# Design review: a minibinder for a Cetobacterium nucleotidyltransferase domain

The starting design is a 93-residue minibinder that lays two helices against a nucleotidyltransferase domain-containing protein from Cetobacterium. None of these binders has been made or tested; all structures and binding effects are computed.

Target sequence: MLTREELLKSLKDNKEKLEMLGAFKIGIFGSYAKGTATEDSDIDILLELNPEGDIYGNYCNVKYFLEELYNKKVDLLTTSHFRRNYKTELAKKHNEIIQKKIMASVIYI

Starting design: GVEVTLDLKNGKILIIRIRLDSKEEKLEAQYELAKSFVEELKDKVDLEIKEFKLEGNIITIKLSADGKITEKEIRAIEFFLSQMKKILEEVED

This is the structural model for those sequences.
């Protein structure tokens, strides 16, 4: 089973390739970052993409590259969602809760 | 978890259904978050919102285009849905 430490090392070793695919900043979160992953766990990646590029294409390229590399499903969450202008207090509250939860576990490479 | 299905009708109408598995107070938060995603999607893809509602634990979104929905537009929609799905799942937890 892929470990947190192996995942972080692999991502760091591939950092230049990921940057060429459009990734400005990459971290892991969720079960792998917390050290609680199982064989059934997806790999959760927090991704900041180059805003001046082909954002959707770069998202897909990073996702495919990582899924092929690890032979596992990779969930990419882009950081732009935390900066979205939520119009209601309920949406703002939950956006803050979600952001704090993810940032509490995130480990950047 | 959160399940998302996408139906394309006659190349012009998209029906998106989001099944949520959350308590009532979280359902309202998930609905409001989904609204933010759809508003951004509308600005990026030339689509008209025909229906957007929460009934029970299912959000239904109906979008229509003037012409044929292009492959580029479908890829943009899939991107936004994947991001929305992940965010809505974080609310459940």
């Amino acid at each position: 089973m892929l470990t947190r430490e192996e995942l972080l090392k692999s991502l760091k070793d591939n950092k230049e390739k990921l940057e060429m695919l459009g990734a400005f900043k990459i971290g892991i979160f969720g079960s792998y970052a917390k050290g609680t992953a199982t064989e059934d766990s997806d790999i959760d990646i927090l991704l900041e993409l180059n805003p001046e590029g082909d954002i959707y294409g770069n998202y897909c390229n990073v996702k495919y590259f990582l899924e092929e590399l690890y032979n596992k499903k990779v969930d990419l969450l882009t950081t732009s969602h935390f900066r979205r202008n939520y119009k209601t207090e309920l949406a703002k509250k939950h956006n803050e809760i979600i952001q704090k939860k993810i940032m509490a576990s995130v480990i950047y490479i | 978890g959160v399940e998302v299905t996408l139906d394309l009708k006659n190349g012009k109408i998209l029906i998106i259904r989001i099944r949520l598995d959350s308590k009532e107070e979280k359902l309202e938060a998930q609905y409001e978050l989904a609204k933010s995603f759809v508003e951004e999607l509308k600005d990026k893809v030339d689509l008209e919102i025909k229906e957007f509602k929460l009934e029970g634990n299912i959000i239904t979104i109906k979008l229509s285009a003037d012409g044929k929905i292009t492959e580029k537009e479908i890829r943009a929609i899939e991107f936004f849905l994947s991001q929305m799905k992940k965010i809505l799942e974080e609310v459940e937890d």

On the binder's first helix, Glu28, Ala29, Leu33 and Ser36 cover a target patch formed by Tyr86, Leu90, Ala91 and His94, while Phe37 and Glu40 meet target Arg84. On the second, Arg75 and Phe79 rest against target Tyr56, Gln83 hydrogen-bonds to a target strand, and Ile87 touches target Leu77, His81 and Ile98. Binder Lys86 and Glu90 form salt bridges with target Asp44 and Lys101, respectively.

Each round makes one or more swaps in the parent, the best design so far.

## The center of the interface and its flanks

Round 1. Under I87Y, the interface is predicted to become stronger. Tyrosine keeps isoleucine's contacts, reaches target Phe82 and Asn95, and hydrogen-bonds to Asn95 and the target's His81 backbone. The site appears to suit a ring with a polar tip. I87Y is carried forward.

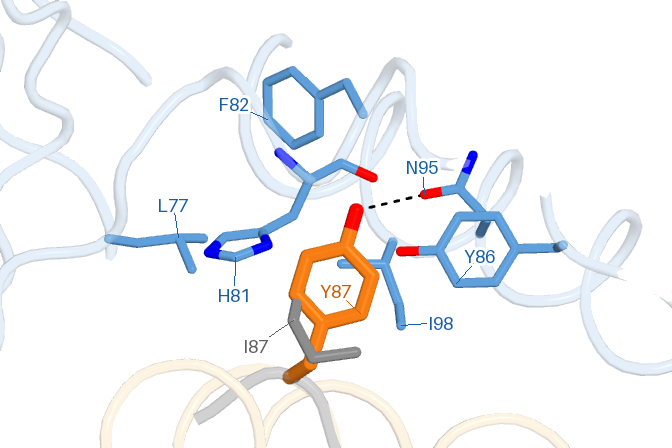
I87Y, with the old side chain gray, the new one orange, and target residues including His81, Phe82 and Asn95 blue. Each close-up shows one of several predicted models, with close polar atoms joined by dashes; the text goes by what most predictions agree on, which may be fewer bonds.

Round 2. Engineered into the parent, E32Q/F79Y/Y87W loosens predicted binding. Gln32 settles against target Ala91, and Tyr79 adds hydrogen bonds to target Thr78 and Ser80. Trp87 still bonds to target Asn95 but no longer to the His81 backbone. The larger ring may fit less well, though the swaps are not separated here.

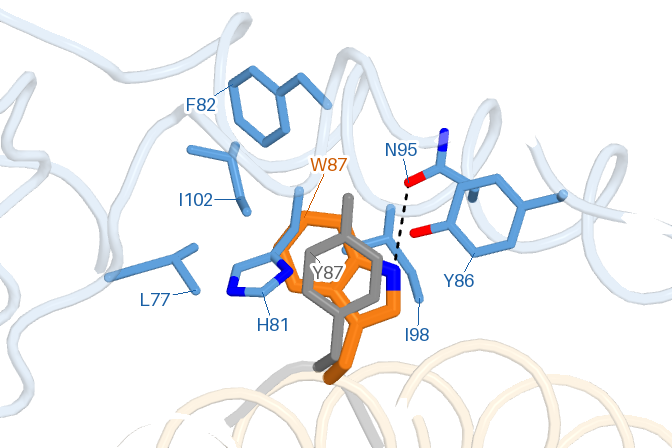
Y87W among target Leu77, His81, Asn95 and Ile98.

Round 3. The A29V variant's affinity is estimated to be close to the parent's. Valine touches the same target residues as alanine, Leu90 and His94, so the added bulk finds no new partner. Binder Tyr87 loses its backbone bond to target His81 without evident cost. The parent keeps alanine.

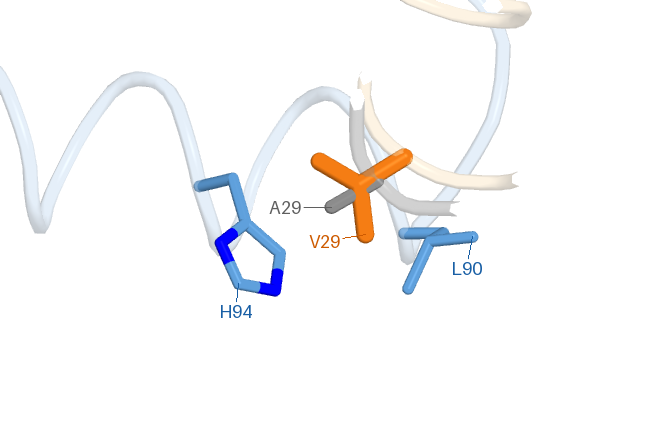
A29V beside target Leu90 and His94.

Round 4. In a word, the prediction for S36D/E40D/R75H is neutral. Where serine leans on target Tyr86, Asp36 adds a salt bridge to target Arg84 and bonds to the target backbone at Lys87 and Thr88. Asp40 retains the Arg84 bridge, and His75 extends from target Tyr56 to Gly57 and Cys60. Contacts lost elsewhere with target Leu90, His94 and His81 may offset these gains. The parent stays.

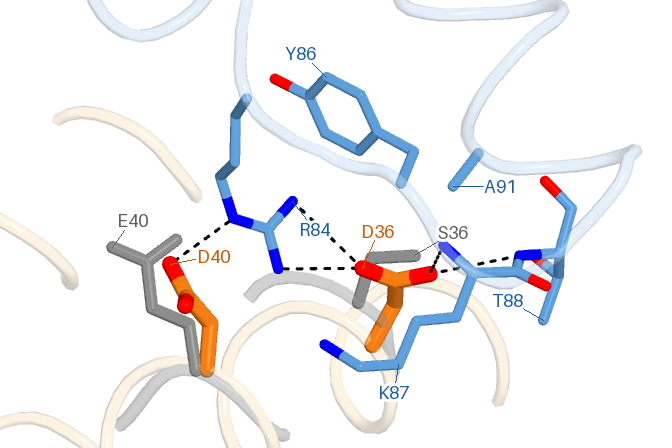
S36D/E40D near target Arg84, Tyr86, Lys87 and Thr88.

Round 5. Under A29G/R75E/Y87F, predicted affinity drops sharply. The binder cannot be placed reliably, so no contacts explain the result. In general, glycine destabilizes helices, glutamate reverses arginine's charge, and phenylalanine lacks tyrosine's hydroxyl; any of these could contribute.

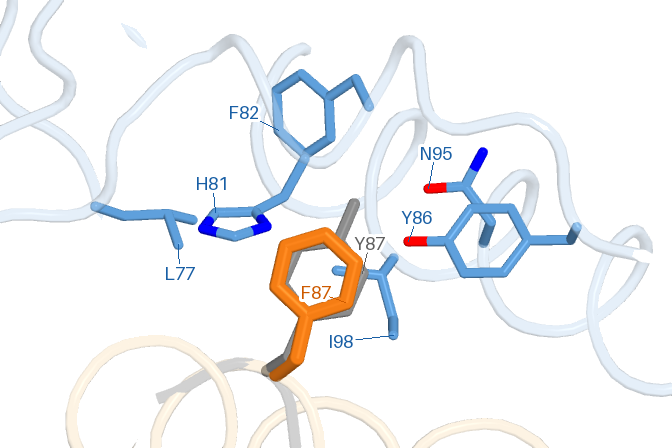
Y87F with target His81, Asn95 and Ile98.

Round 6. With F37H, the interface is expected to weaken. Phenylalanine lies against target His81 and Arg84, whereas histidine trades His81 for target Tyr86. Binder Tyr87 also loses its bond to the His81 backbone. The larger, nonpolar ring probably covers this surface better.

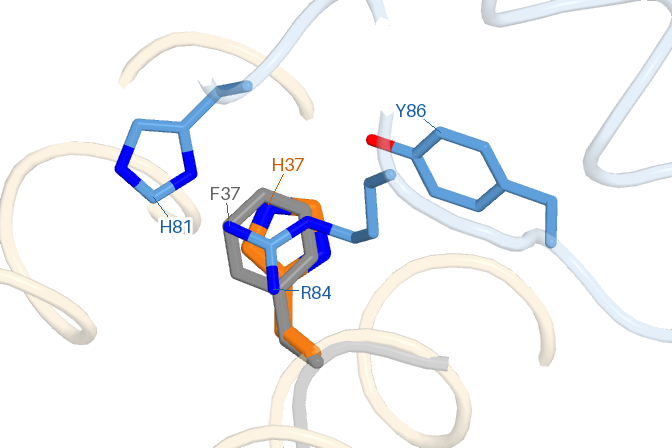
F37H beside target His81, Arg84 and Tyr86.

Round 7. Built into the parent, E32I/F79S/S82R loosens modelled binding. Ile32 gains packing on target Leu90 and Ala91, but Ser79 gives up target Tyr56 and Thr78, keeping only Tyr59. Arg82 loses serine's hydrogen bond to Tyr59 and brings a positive charge near target Lys63. Lost ring packing and repulsion plausibly outweigh the gain.

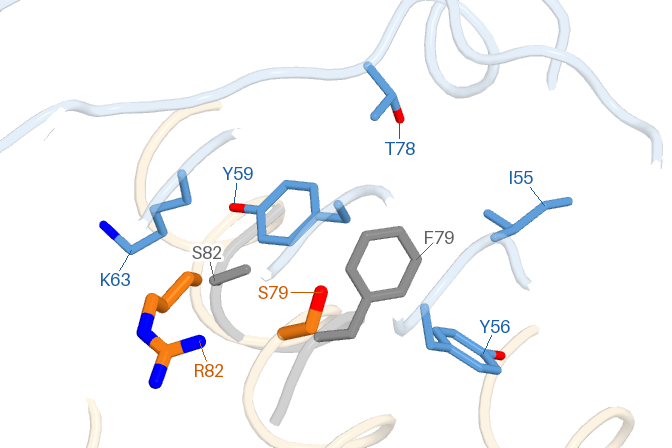
F79S/S82R facing target Tyr56, Tyr59, Lys63 and Thr78.

Round 8. The E28D/E32Y/L33Q variant's affinity is estimated to be far below the parent's, and no dependable bound arrangement emerges. In the parent, Glu28 touches target Leu90, Glu32 only grazes the target, and Leu33 sits against target Tyr86 and Ala91. Making that leucine polar or crowding its neighbor could be costly, but this is conjecture.

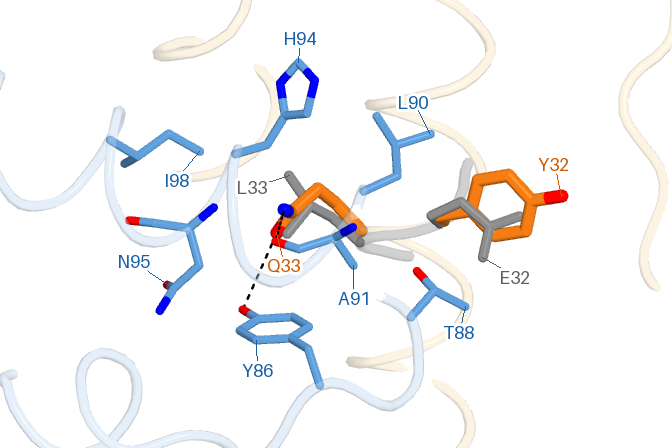
E32Y/L33Q with target Tyr86, Leu90 and Ala91.

## The target strand and the Tyr56 and Lys101 edges

Round 9. Summed up briefly, the prediction for L33R/F37M/Q83N is much worse. The binder's position is too uncertain to read contacts from. The swaps put a charge at a nonpolar contact, remove the ring beside target Arg84, and shorten the amide that bonds to target Leu76, Thr78 and His81. None can be blamed individually.

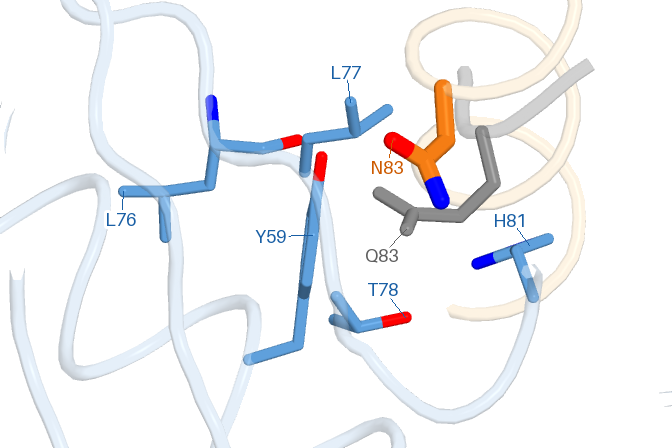
Q83N with target Leu76, Leu77, Thr78 and His81.

Round 10. Under F79Y, predicted affinity rises sharply. The ring stays against target Tyr56, Tyr59 and Thr78, now touches His81, and gains hydrogen bonds to target Thr78 and His81. The hydroxyl seems to satisfy polar neighbors at no cost in packing. This suggests that round 2 suffers from its other swaps or from the combination. F79Y joins I87Y in the parent.

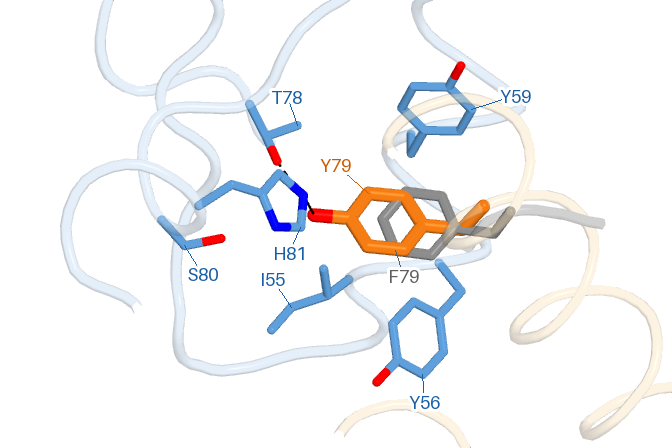
F79Y among target Tyr56, Tyr59, Thr78 and His81.

Round 11. With E90N, the interface is predicted to become weaker. Asparagine still touches target Ile98 and hydrogen-bonds to target Lys101, but glutamate's salt bridge is gone. A short, neutral side chain apparently offers too little in exchange.

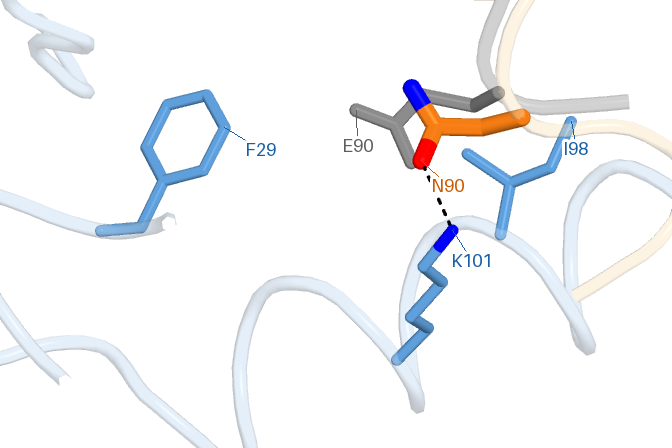
E90N near target Phe29, Ile98 and Lys101.

Round 12. Introduced into the parent, K44E preserves predicted binding. Lysine only brushes target Tyr56, while glutamate packs against it and forms a hydrogen bond. Elsewhere, binder Phe80 gains contact with target His81, but binder Gln83 loses its bond to that histidine and Phe37 leaves target Arg84. These changes may cancel, and the swap is not kept.

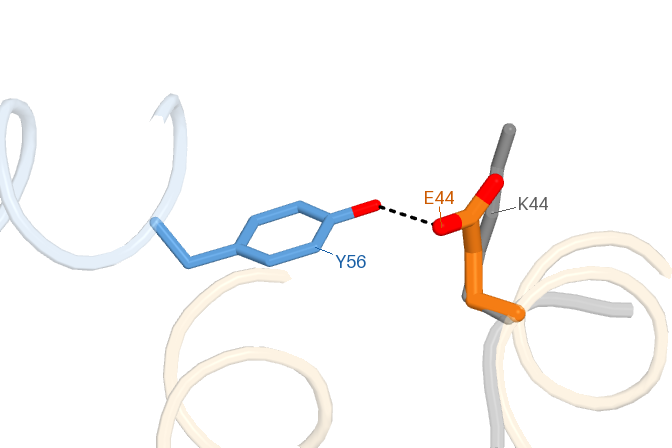
K44E beside target Tyr56.

Round 13. The R75N/Q83N/E90M variant's affinity is estimated to be higher than the parent's. Asn75 gives up a salt bridge with target Asp54 but lies against target Tyr56, Gly57 and Cys60. Asn83 keeps only the target Thr78 backbone among glutamine's hydrogen-bond partners. Met90 loses the bridge to target Lys101 yet packs along target Ile98, Lys101 and Ile102, perhaps supplying the compensation that asparagine lacks there. No single swap can take the credit, and all three enter the parent.

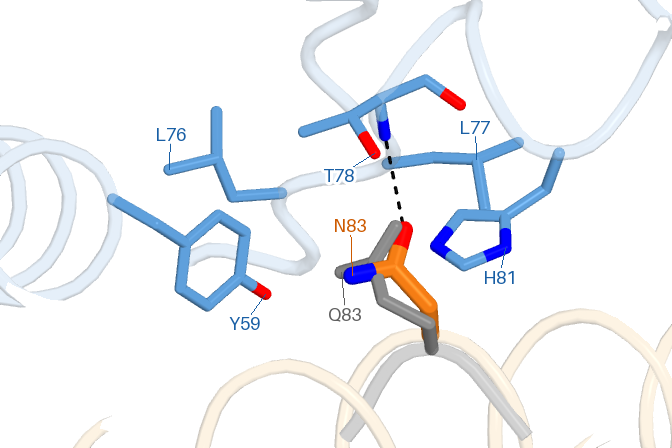
Q83N against target Leu77, Thr78 and His81.

## Around target His81

Round 14. In a word, the computed effect of F80Y is neutral. Both rings touch target Tyr56 and His81, and tyrosine adds a hydrogen bond to Tyr56. That bond may merely replace one with water. Phenylalanine stays.

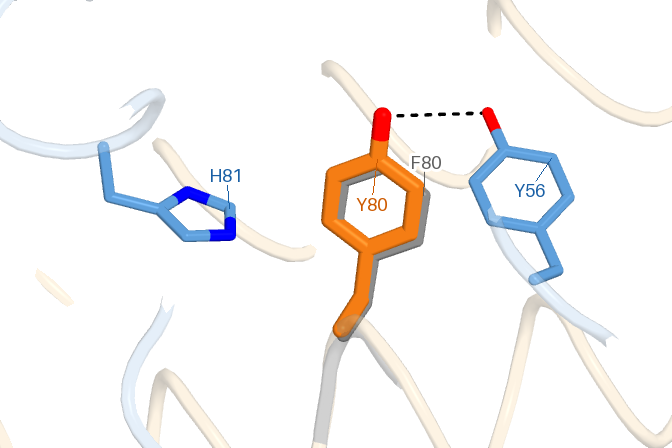
F80Y beside target Tyr56 and His81.

Round 15. Under Y87S, predicted affinity goes down. Serine scarcely reaches target Leu77 and Ile98, and the bonds to target Asn95 and the His81 backbone disappear. A hydroxyl here seems useful only with a ring to position it and fill the space.

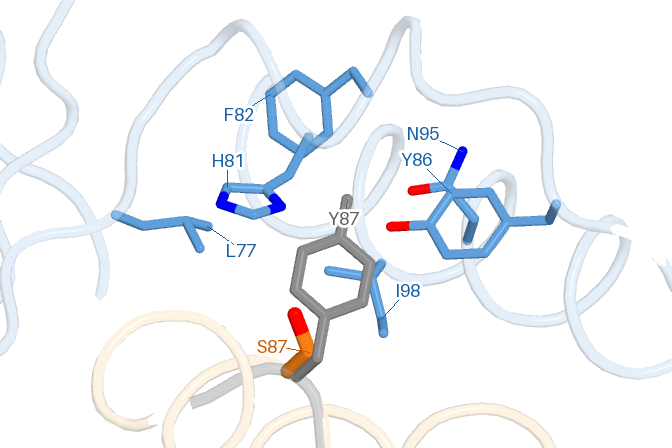
Y87S among target Leu77, His81, Asn95 and Ile98.

Round 16. With E28R/A29M/F37Y, the interface is expected to become weaker. Arg28 loses hold of target Leu90, and Met29 keeps Leu90 but leaves target His94. Tyr37 adds hydrogen bonds to target His81 and Tyr86, while binder Ser36 loses its packing on Tyr86. Poorer seating of the first helix may outweigh the new bonds, and the parent stands.

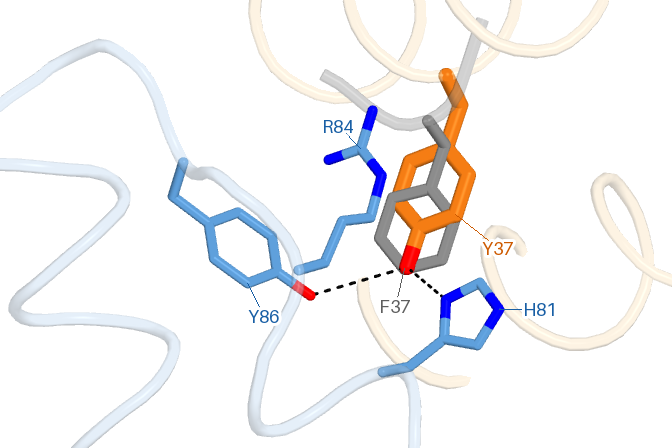
F37Y beside target His81, Arg84 and Tyr86.

## The whole interface

The best design carries R75N/F79Y/Q83N/I87Y/E90M, all on the second helix, and is predicted to bind far better than the start.

Final design: GVEVTLDLKNGKILIIRIRLDSKEEKLEAQYELAKSFVEELKDKVDLEIKEFKLEGNIITIKLSADGKITEKEINAIEYFLSNMKKYLEMVED

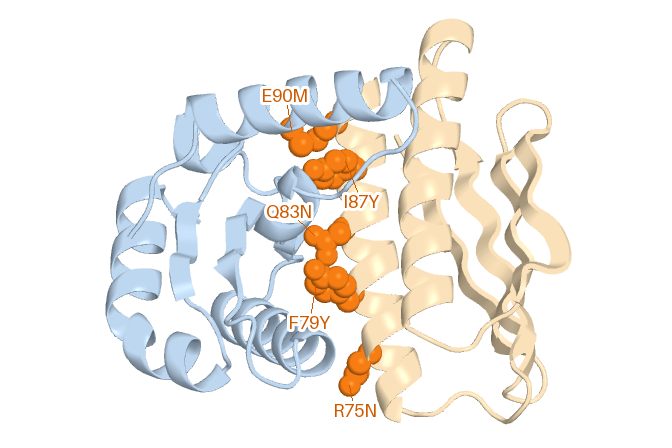
The final complex, with the target pale blue, the binder pale orange and the changed side chains as orange spheres.

The predictions favor tyrosines at binder positions 79 and 87, each supported by a single swap. Both combine ring packing with hydrogen bonds around target His81, and position 79 gives the larger gain. A further hydroxyl at position 80 brings no clear benefit.

Binder position 90 appears to want a long side chain, either glutamate to pair with target Lys101 or methionine to pack beside it. Methionine there and asparagines at 75 and 83 are supported only as a set. Binder Lys86 bridges target Asp44 and Asp75, though it is never varied.

On the first helix, the predictions favor keeping Phe37 and, less certainly, Leu33 and alanine or valine at 29. They disfavor serine at 87, histidine at 37 and asparagine at 90. Combined swaps also suggest avoiding a small residue at 79, polar residues at 33, and a positive charge at 82 next to target Lys63.